# Fitting a nanobody to the charged edge of a monooxygenase

An arginine sits midway along a strand of our target, with two glutamates just before it and a helix nearby. The protein is an antibiotic biosynthesis monooxygenase from Terriglobia, and the binder is a nanobody.

Target sequence: MIVLKVDMVVKPGTEEKCREYIHILQENSRQEPGCMLYIGHQSTEDSRKFMFYEQYRDHAALEAHRNAPYFQQYVNAGLDTIMEERSRDLYRAVE

Starting nanobody: QVQLVESGGGLVQAGGSLRLSCAASGFSVSDASSWWYRQAPGKEREWVAAINEGGDGTWYADSVKGRFTISRDNAKNTVYLQMNSLKPEDTAVYYCNVLLRITPNYARSYWGQGTQVTVSA

Predicted complex (target, then binder):
């Protein structure tokens, strides 16, 4: 199992649009057989800061997520158009 | 050090064509996803065309589909917007924007200064 943490800052005035994209991405990602958990979060201190917490069975499952039909529409042509900055970090569970 | 410089704007008659260029320096355009945005007076800035980091995916807003083409020349480190069949409602300042992958784990957005496009009836 691998964990992907995505930290984002969105452009000013795009917070509601970001929440809309997050809702759609959560619905679609939950249906992937290799996606164990997919939750988007908004910071309580800075409304432009968001975080995804994602769990995948393995690296192949993560690649399948990035190749999913809705990824182009809601990430590449969605979130990425409102993104000011993004960081991604991979983790393994401490067993 | 990261810079985007747009050019190619101007005055054109309806039905005409313009080609916008976004020359990048301080990074390789092949490490970024790129967009053209536009902003008409009194309106919100909106994206019109996008090209992904790999260069094999392009997307367009409905208002410009079939008329505008985004492209990229990695050797010239430049992103283009070919605008055909221009209409007065295409009048706006056009901005180049990139989401640059600075490291495998970190990306940041950068903007150009904008170039004015004016389409007369």

All structures and binding outcomes here are computed rather than measured. Numbering runs sequentially along each chain, not by an antibody scheme.

At the start, the nanobody's CDR3 loop pairs backbone to backbone with that arginine, Arg86, and with the target's Glu84 and Arg88. Nanobody tryptophans rest on the helical stretch from Gln72 to Thr81. Each design is compared with its parent, the best design so far.

## 1. Is the W35Y, N105Y, Y106R, S109T variant a gain or a loss for binding?

Result: Seemingly a large loss. No reliable pose emerges. In the parent, Trp35 rests on the target's Asp80 and Thr81, while the other three residues line the target strand. The blame cannot be divided among them.

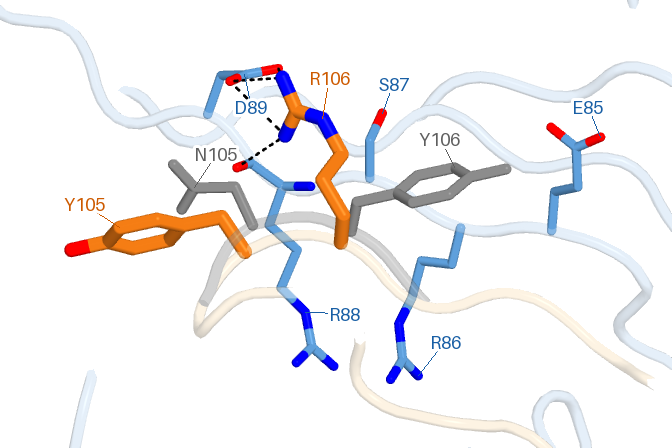
Y106R and N105Y beside target Glu85 to Asp89, with old side chains gray, new ones orange and target residues blue. Only one of the repeated predictions is pictured each time, with dashes for its possible hydrogen bonds; some don't hold up in repeat predictions, and the text doesn't count them.

## 2. Is weaker binding predicted with R108G and S109V?

Result: Yes, much weaker binding is predicted, and the pose is uncertain. The parent's Arg108 lies against target Glu85, and its Ser109 pairs with the backbone of Glu84. Glycine removes a side chain and valine adds branching; either could upset the pairing.

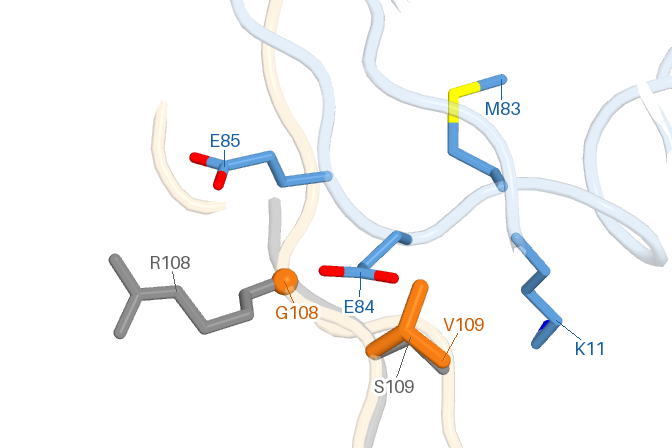
S109V and R108G, laid onto the parent's pose, near target Glu84 and Glu85.

## 3. Would you expect S109G to destabilise the complex?

Result: Yes, the complex is likely much less stable, with no dependable pose. Glycine can still make backbone hydrogen bonds, so serine probably contributes through its contact with target Glu84 or by keeping the loop less flexible.

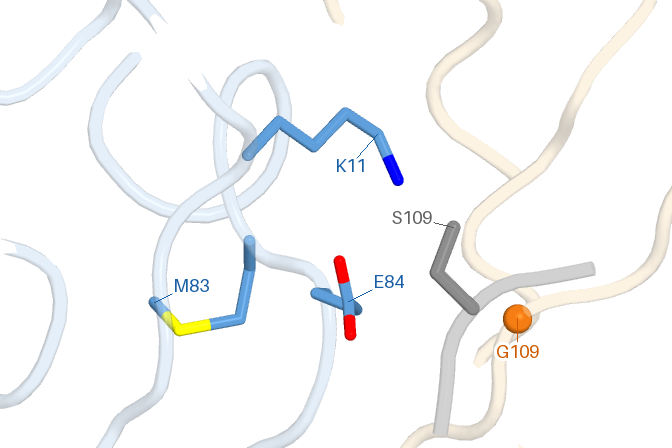
S109G near target Lys11, Met83 and Glu84.

## 4. How do W35F and Y106F change affinity?

Result: They probably raise it greatly, and this design becomes the parent. The smaller Phe35 still covers target Asp80 and Thr81. Phe106 gives up tyrosine's hydrogen bond to Glu85 but lies along Glu85, Arg86 and Ser87. The nanobody's Asn97 also gains a hydrogen bond to target Lys11. Both rings may sit better, though this design cannot separate their effects.

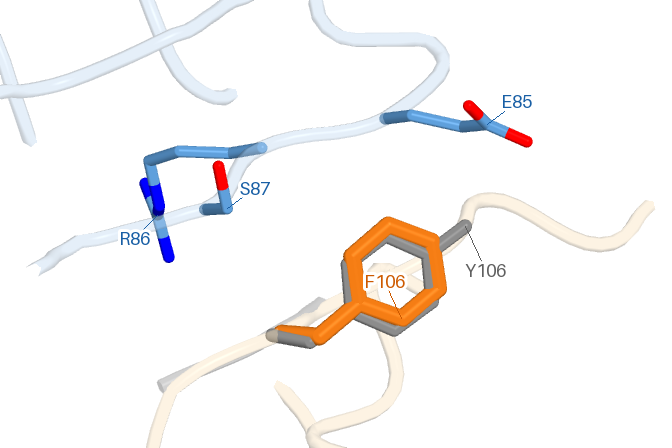
Y106F beside target Glu85, Arg86 and Ser87.

## 5. Should N97Q, N105Y, A107E and R108K keep, gain or lose binding?

Result: They are likely to lose binding. Glu107 adds salt bridges to target Arg86 and Arg88, Tyr105 leans on Arg88, and Lys108 preserves the parent's salt bridge to Glu85. But Gln97 loses the hydrogen bond to Lys11, which may be part of the cost.

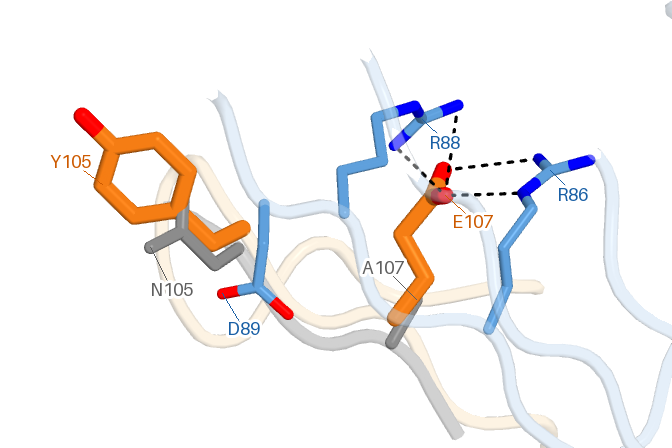
N105Y and A107E near target Arg86, Arg88 and Asp89.

## 6. Consider A107D: does it raise, lower or preserve binding?

Result: It raises predicted binding and is carried forward. Aspartate keeps alanine's backbone pairing with target Arg86 and adds salt bridges to Arg86 and Arg88. The nanobody's Tyr37 also gains a hydrogen bond to Lys11. A negative charge appears to suit these arginines; the similar Glu107 in design 5 may have been masked by its companions.

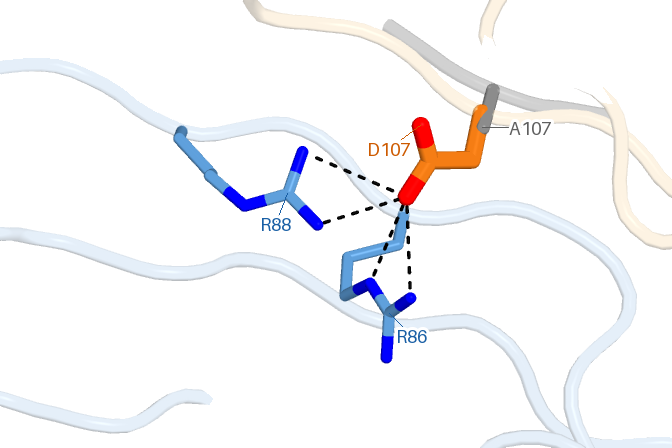
A107D with target Arg86 and Arg88.

## 7. Do S33E, N105R, F106Y and D107A add up to a gain or a loss?

Result: Seemingly a loss. Ala107 gives up the arginine salt bridges, and Tyr106 trades broad contact along the strand for a hydrogen bond to Glu85. Arg105 simply keeps the backbone pairing. Glu33 reaches target Asn76 and Arg86, but also brings its negative charge close to Asp80.

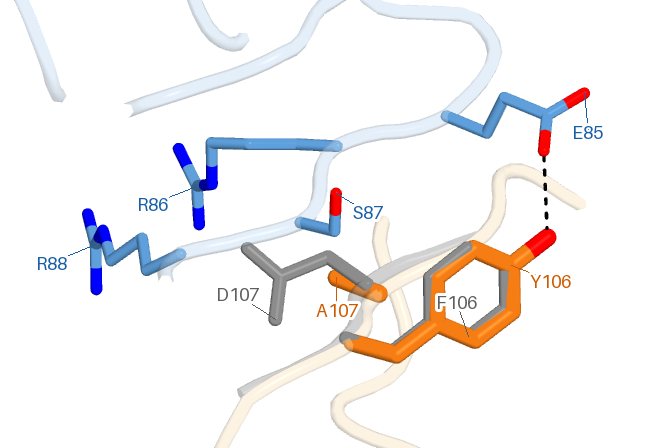
F106Y and D107A along target Glu85 to Arg88.

## 8. Is weaker binding expected with N105K?

Result: No, comparable binding is expected, and the parent stays. Lysine keeps the backbone bond to target Arg88 and adds a salt bridge to Asp89. That pairing may barely repay the cost of displacing water.

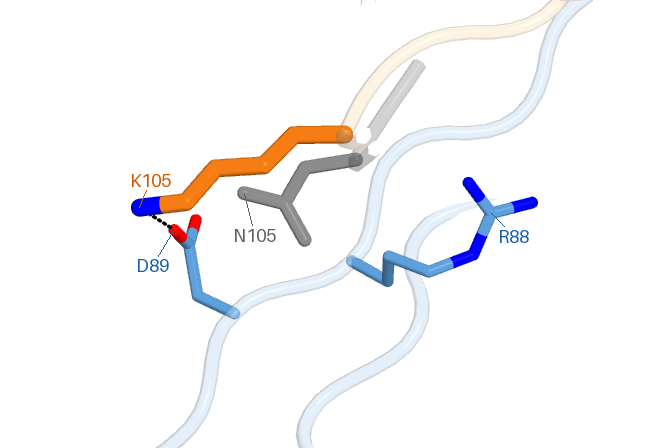
N105K beside target Arg88 and Asp89.

## 9. Would you expect N52F and D107V to destabilise the complex?

Result: Yes, it is likely destabilised considerably. Phe52 extends the contact at target Asn76 to Gln72 and Ala77, while the nanobody's Trp59 shifts off Asn76 and Tyr37 lets go of Lys11. Val107 touches Arg86 but cannot form salt bridges. The nanobody's Arg101 now lies near both target arginines, plausibly adding repulsion.

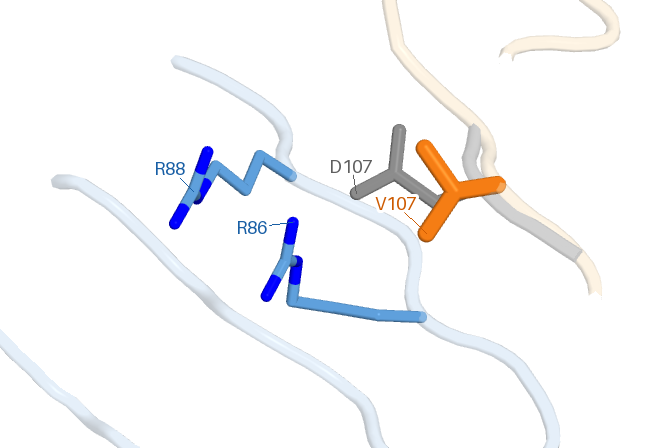
D107V with target Arg86 and Arg88.

## 10. How does F35W change affinity?

Result: It probably lowers it sharply. Both rings contact target Asp80 and Thr81, so the contacts do not explain the difference. Still, this lone reversal suggests that Phe35 mattered in design 4.

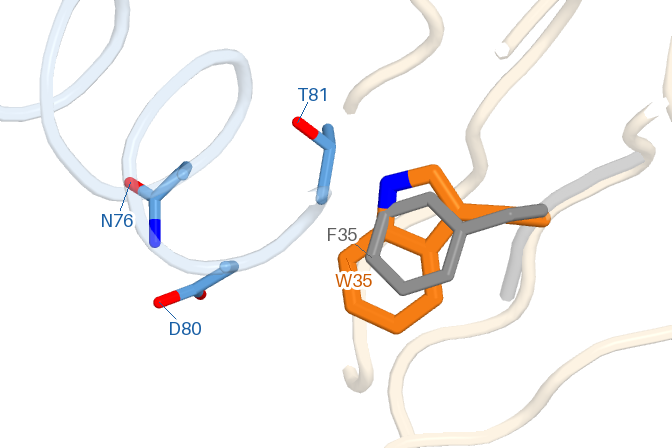
F35W near target Asn76, Asp80 and Thr81.

## 11. Should F35E and R108M keep, gain or lose binding?

Result: They are likely to lose a great deal. Glu35 stays on target Thr81 but leaves Asp80, an unpromising neighbour for another acid. Met108 only grazes the strand, forfeiting the salt bridge to Glu85, and the nanobody's Trp59 slips off Gln72.

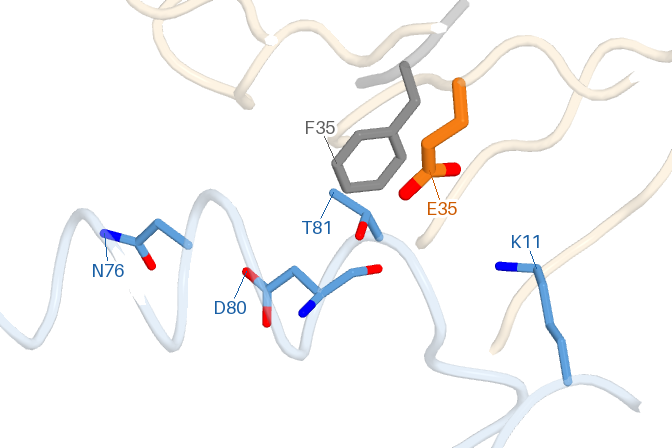
F35E near target Asp80 and Thr81.

## 12. Consider W59T with N97Y: do they raise, lower or preserve binding?

Result: They lower predicted binding steeply. Trp59 covers target Gln72, Asn76 and Ala77, whereas the small threonine hardly reaches Ala77. Tyr97 swaps the Lys11 hydrogen bond for bonds to the backbone of Asp80 and Met83, which apparently do not make up for what is lost.

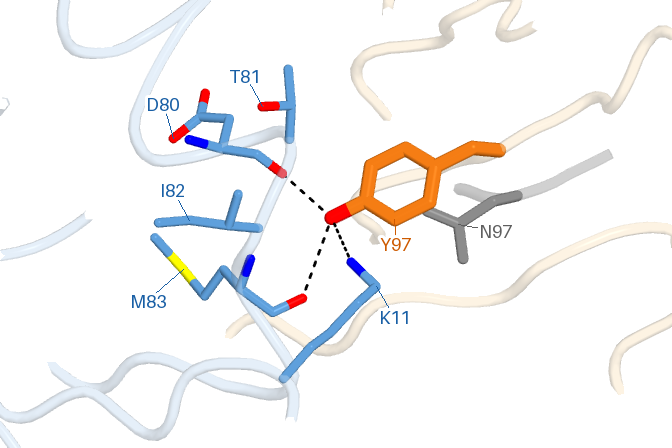
N97Y near target Lys11, Asp80 and Met83.

## 13. Is L99F a gain or a loss for binding?

Result: Seemingly a loss. Leucine sits on target Asp80 and Met83, and phenylalanine reaches Glu85 and Arg86 as well. Touching more need not mean fitting better: the ring may crowd the place where helix gives way to strand.

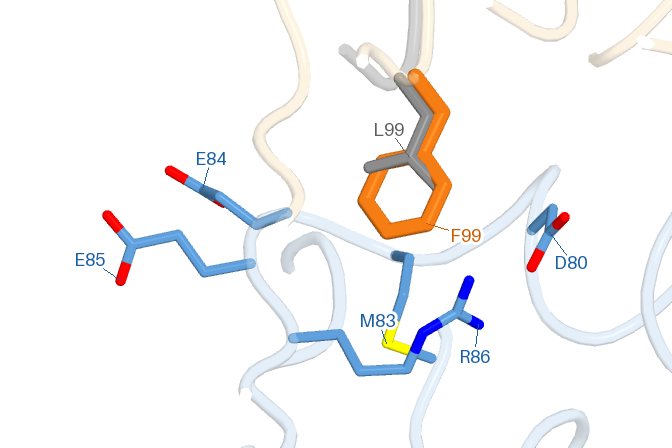
L99F beside target Asp80 and Met83 to Arg86.

## 14. Is weaker binding predicted with W59T, N105D, F106Y and S109W?

Result: Yes, far weaker binding is predicted, with no trustworthy pose. The substitutions shrink a ring that covers the helix, put an acid near target Asp89, restore the hydroxyl near Glu85 and add bulk at Glu84. Any of these could contribute.

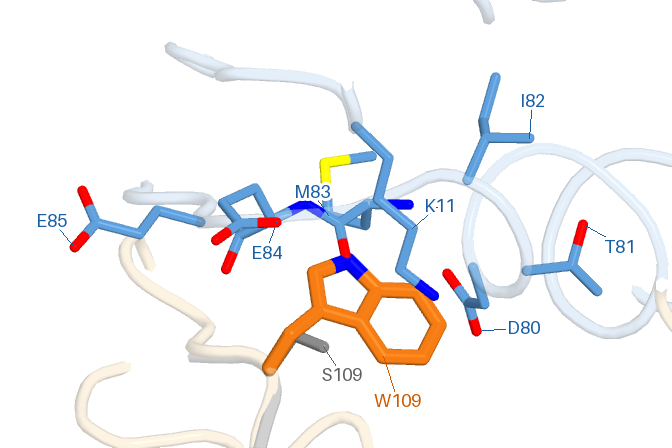
S109W, laid onto the parent's pose, near target Lys11, Met83 and Glu84.

## 15. Would you expect S33G, E53M, G54A and N105K to destabilise the complex?

Result: No, the complex is likely stabilised, and this becomes the parent. Lys105 again bridges to target Asp89, although alone it made little difference. Ser33 only brushed Asp80, and the new Gly33, Met53 and Ala54 make no lasting target contact. The contacts leave the gain unexplained; a change in loop shape or overall charge is possible.

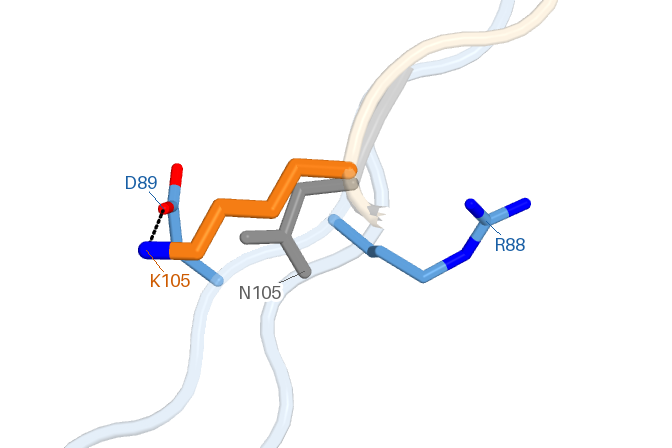
N105K with target Arg88 and Asp89.

## 16. How do L99F and S109F change affinity?

Result: They probably lower it drastically, and no convincing pose is found. L99F was already unfavourable alone in an earlier parent. A second ring, replacing the small serine against target Glu84, may leave too little room for the strands to pair.

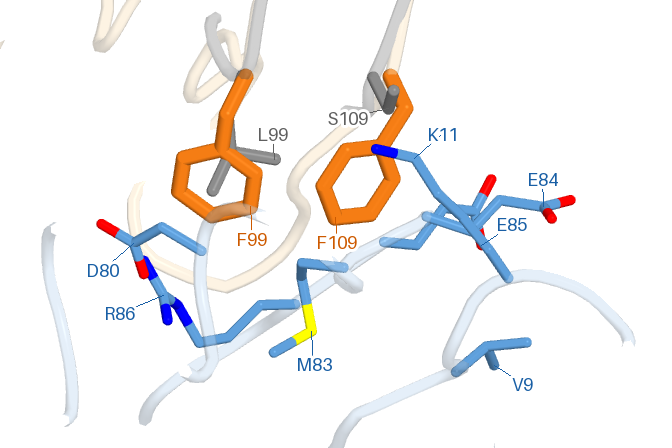
S109F and L99F, laid onto the parent's pose, near target Asp80 and Met83 to Arg86.

## 17. Should F35R keep, gain or lose binding?

Result: It is likely to lose binding heavily. Arginine replaces the ring's packing on target Asp80 and Thr81 with a hydrogen bond to the Asp80 backbone, and forms no salt bridge. The nanobody's Tyr37, Asn97 and Trp111 all lose hold of Lys11, suggesting that the disturbance spreads.

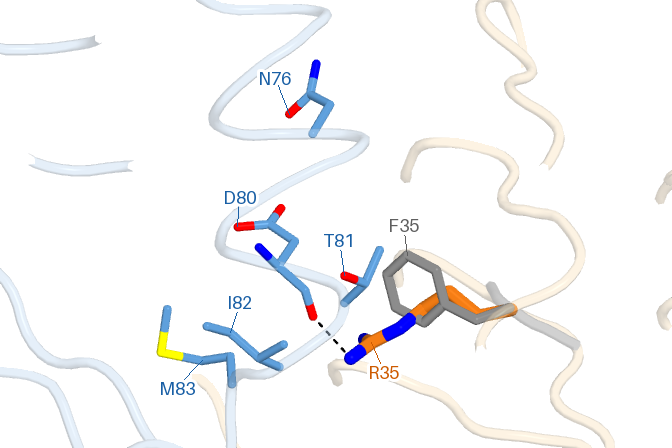
F35R near target Asp80 and Thr81.

## 18. Consider R101S with P104D: do they raise, lower or preserve binding?

Result: They lower predicted binding severely, leaving the pose unresolved. Removing Arg101 should ease repulsion from target Arg88. However, the parent's Pro104 makes a backbone hydrogen bond to Arg88, and its rigidity may shape the loop. Neither substitution is tested alone.

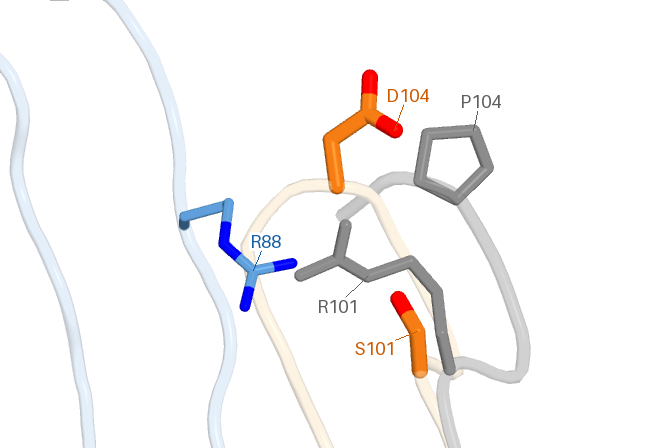
P104D and R101S, laid onto the parent's pose, near target Arg88.

## What this target wants from a binder

Design 15 is the best overall, with a confidently modelled interface and far better predicted binding than the start. It carries S33G, W35F, E53M, G54A, N105K, Y106F and A107D.

Final nanobody: QVQLVESGGGLVQAGGSLRLSCAASGFSVSDAGSFWYRQAPGKEREWVAAINMAGDGTWYADSVKGRFTISRDNAKNTVYLQMNSLKPEDTAVYYCNVLLRITPKFDRSYWGQGTQVTVSA

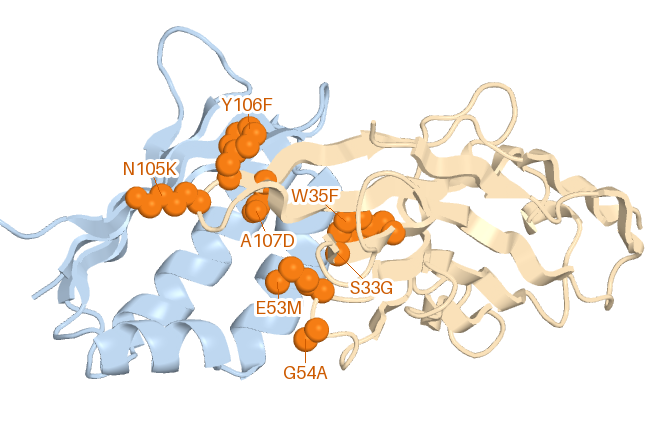
The whole final complex, with the target pale blue, the nanobody pale orange and side chains that differ from the start as orange spheres.

The predictions favour a CDR3 whose residues 105, 107 and 109 pair with the backbone of target Arg88, Arg86 and Glu84. Position 107 does best with aspartate, which engages both arginines. Position 109 appears to need its small serine: glycine fares badly alone, as does every design with something larger. The best design also has Phe106 along the strand and Arg108 opposite Glu85, though neither is tested alone. Position 105 accepts asparagine or lysine.

Over target Asp80 and Thr81, the predictions favour phenylalanine at nanobody position 35, with Leu99 covering Asp80 and Met83. The best design retains Trp59 on the helix, and Tyr37, Asn97 and Trp111 around target Lys11.

The changes to avoid, by these predictions, are tryptophan or a charge at 35, a ring at 99, replacing Ser109 and losing the acid at 107. An extra contact alone is no assurance of better modelled binding.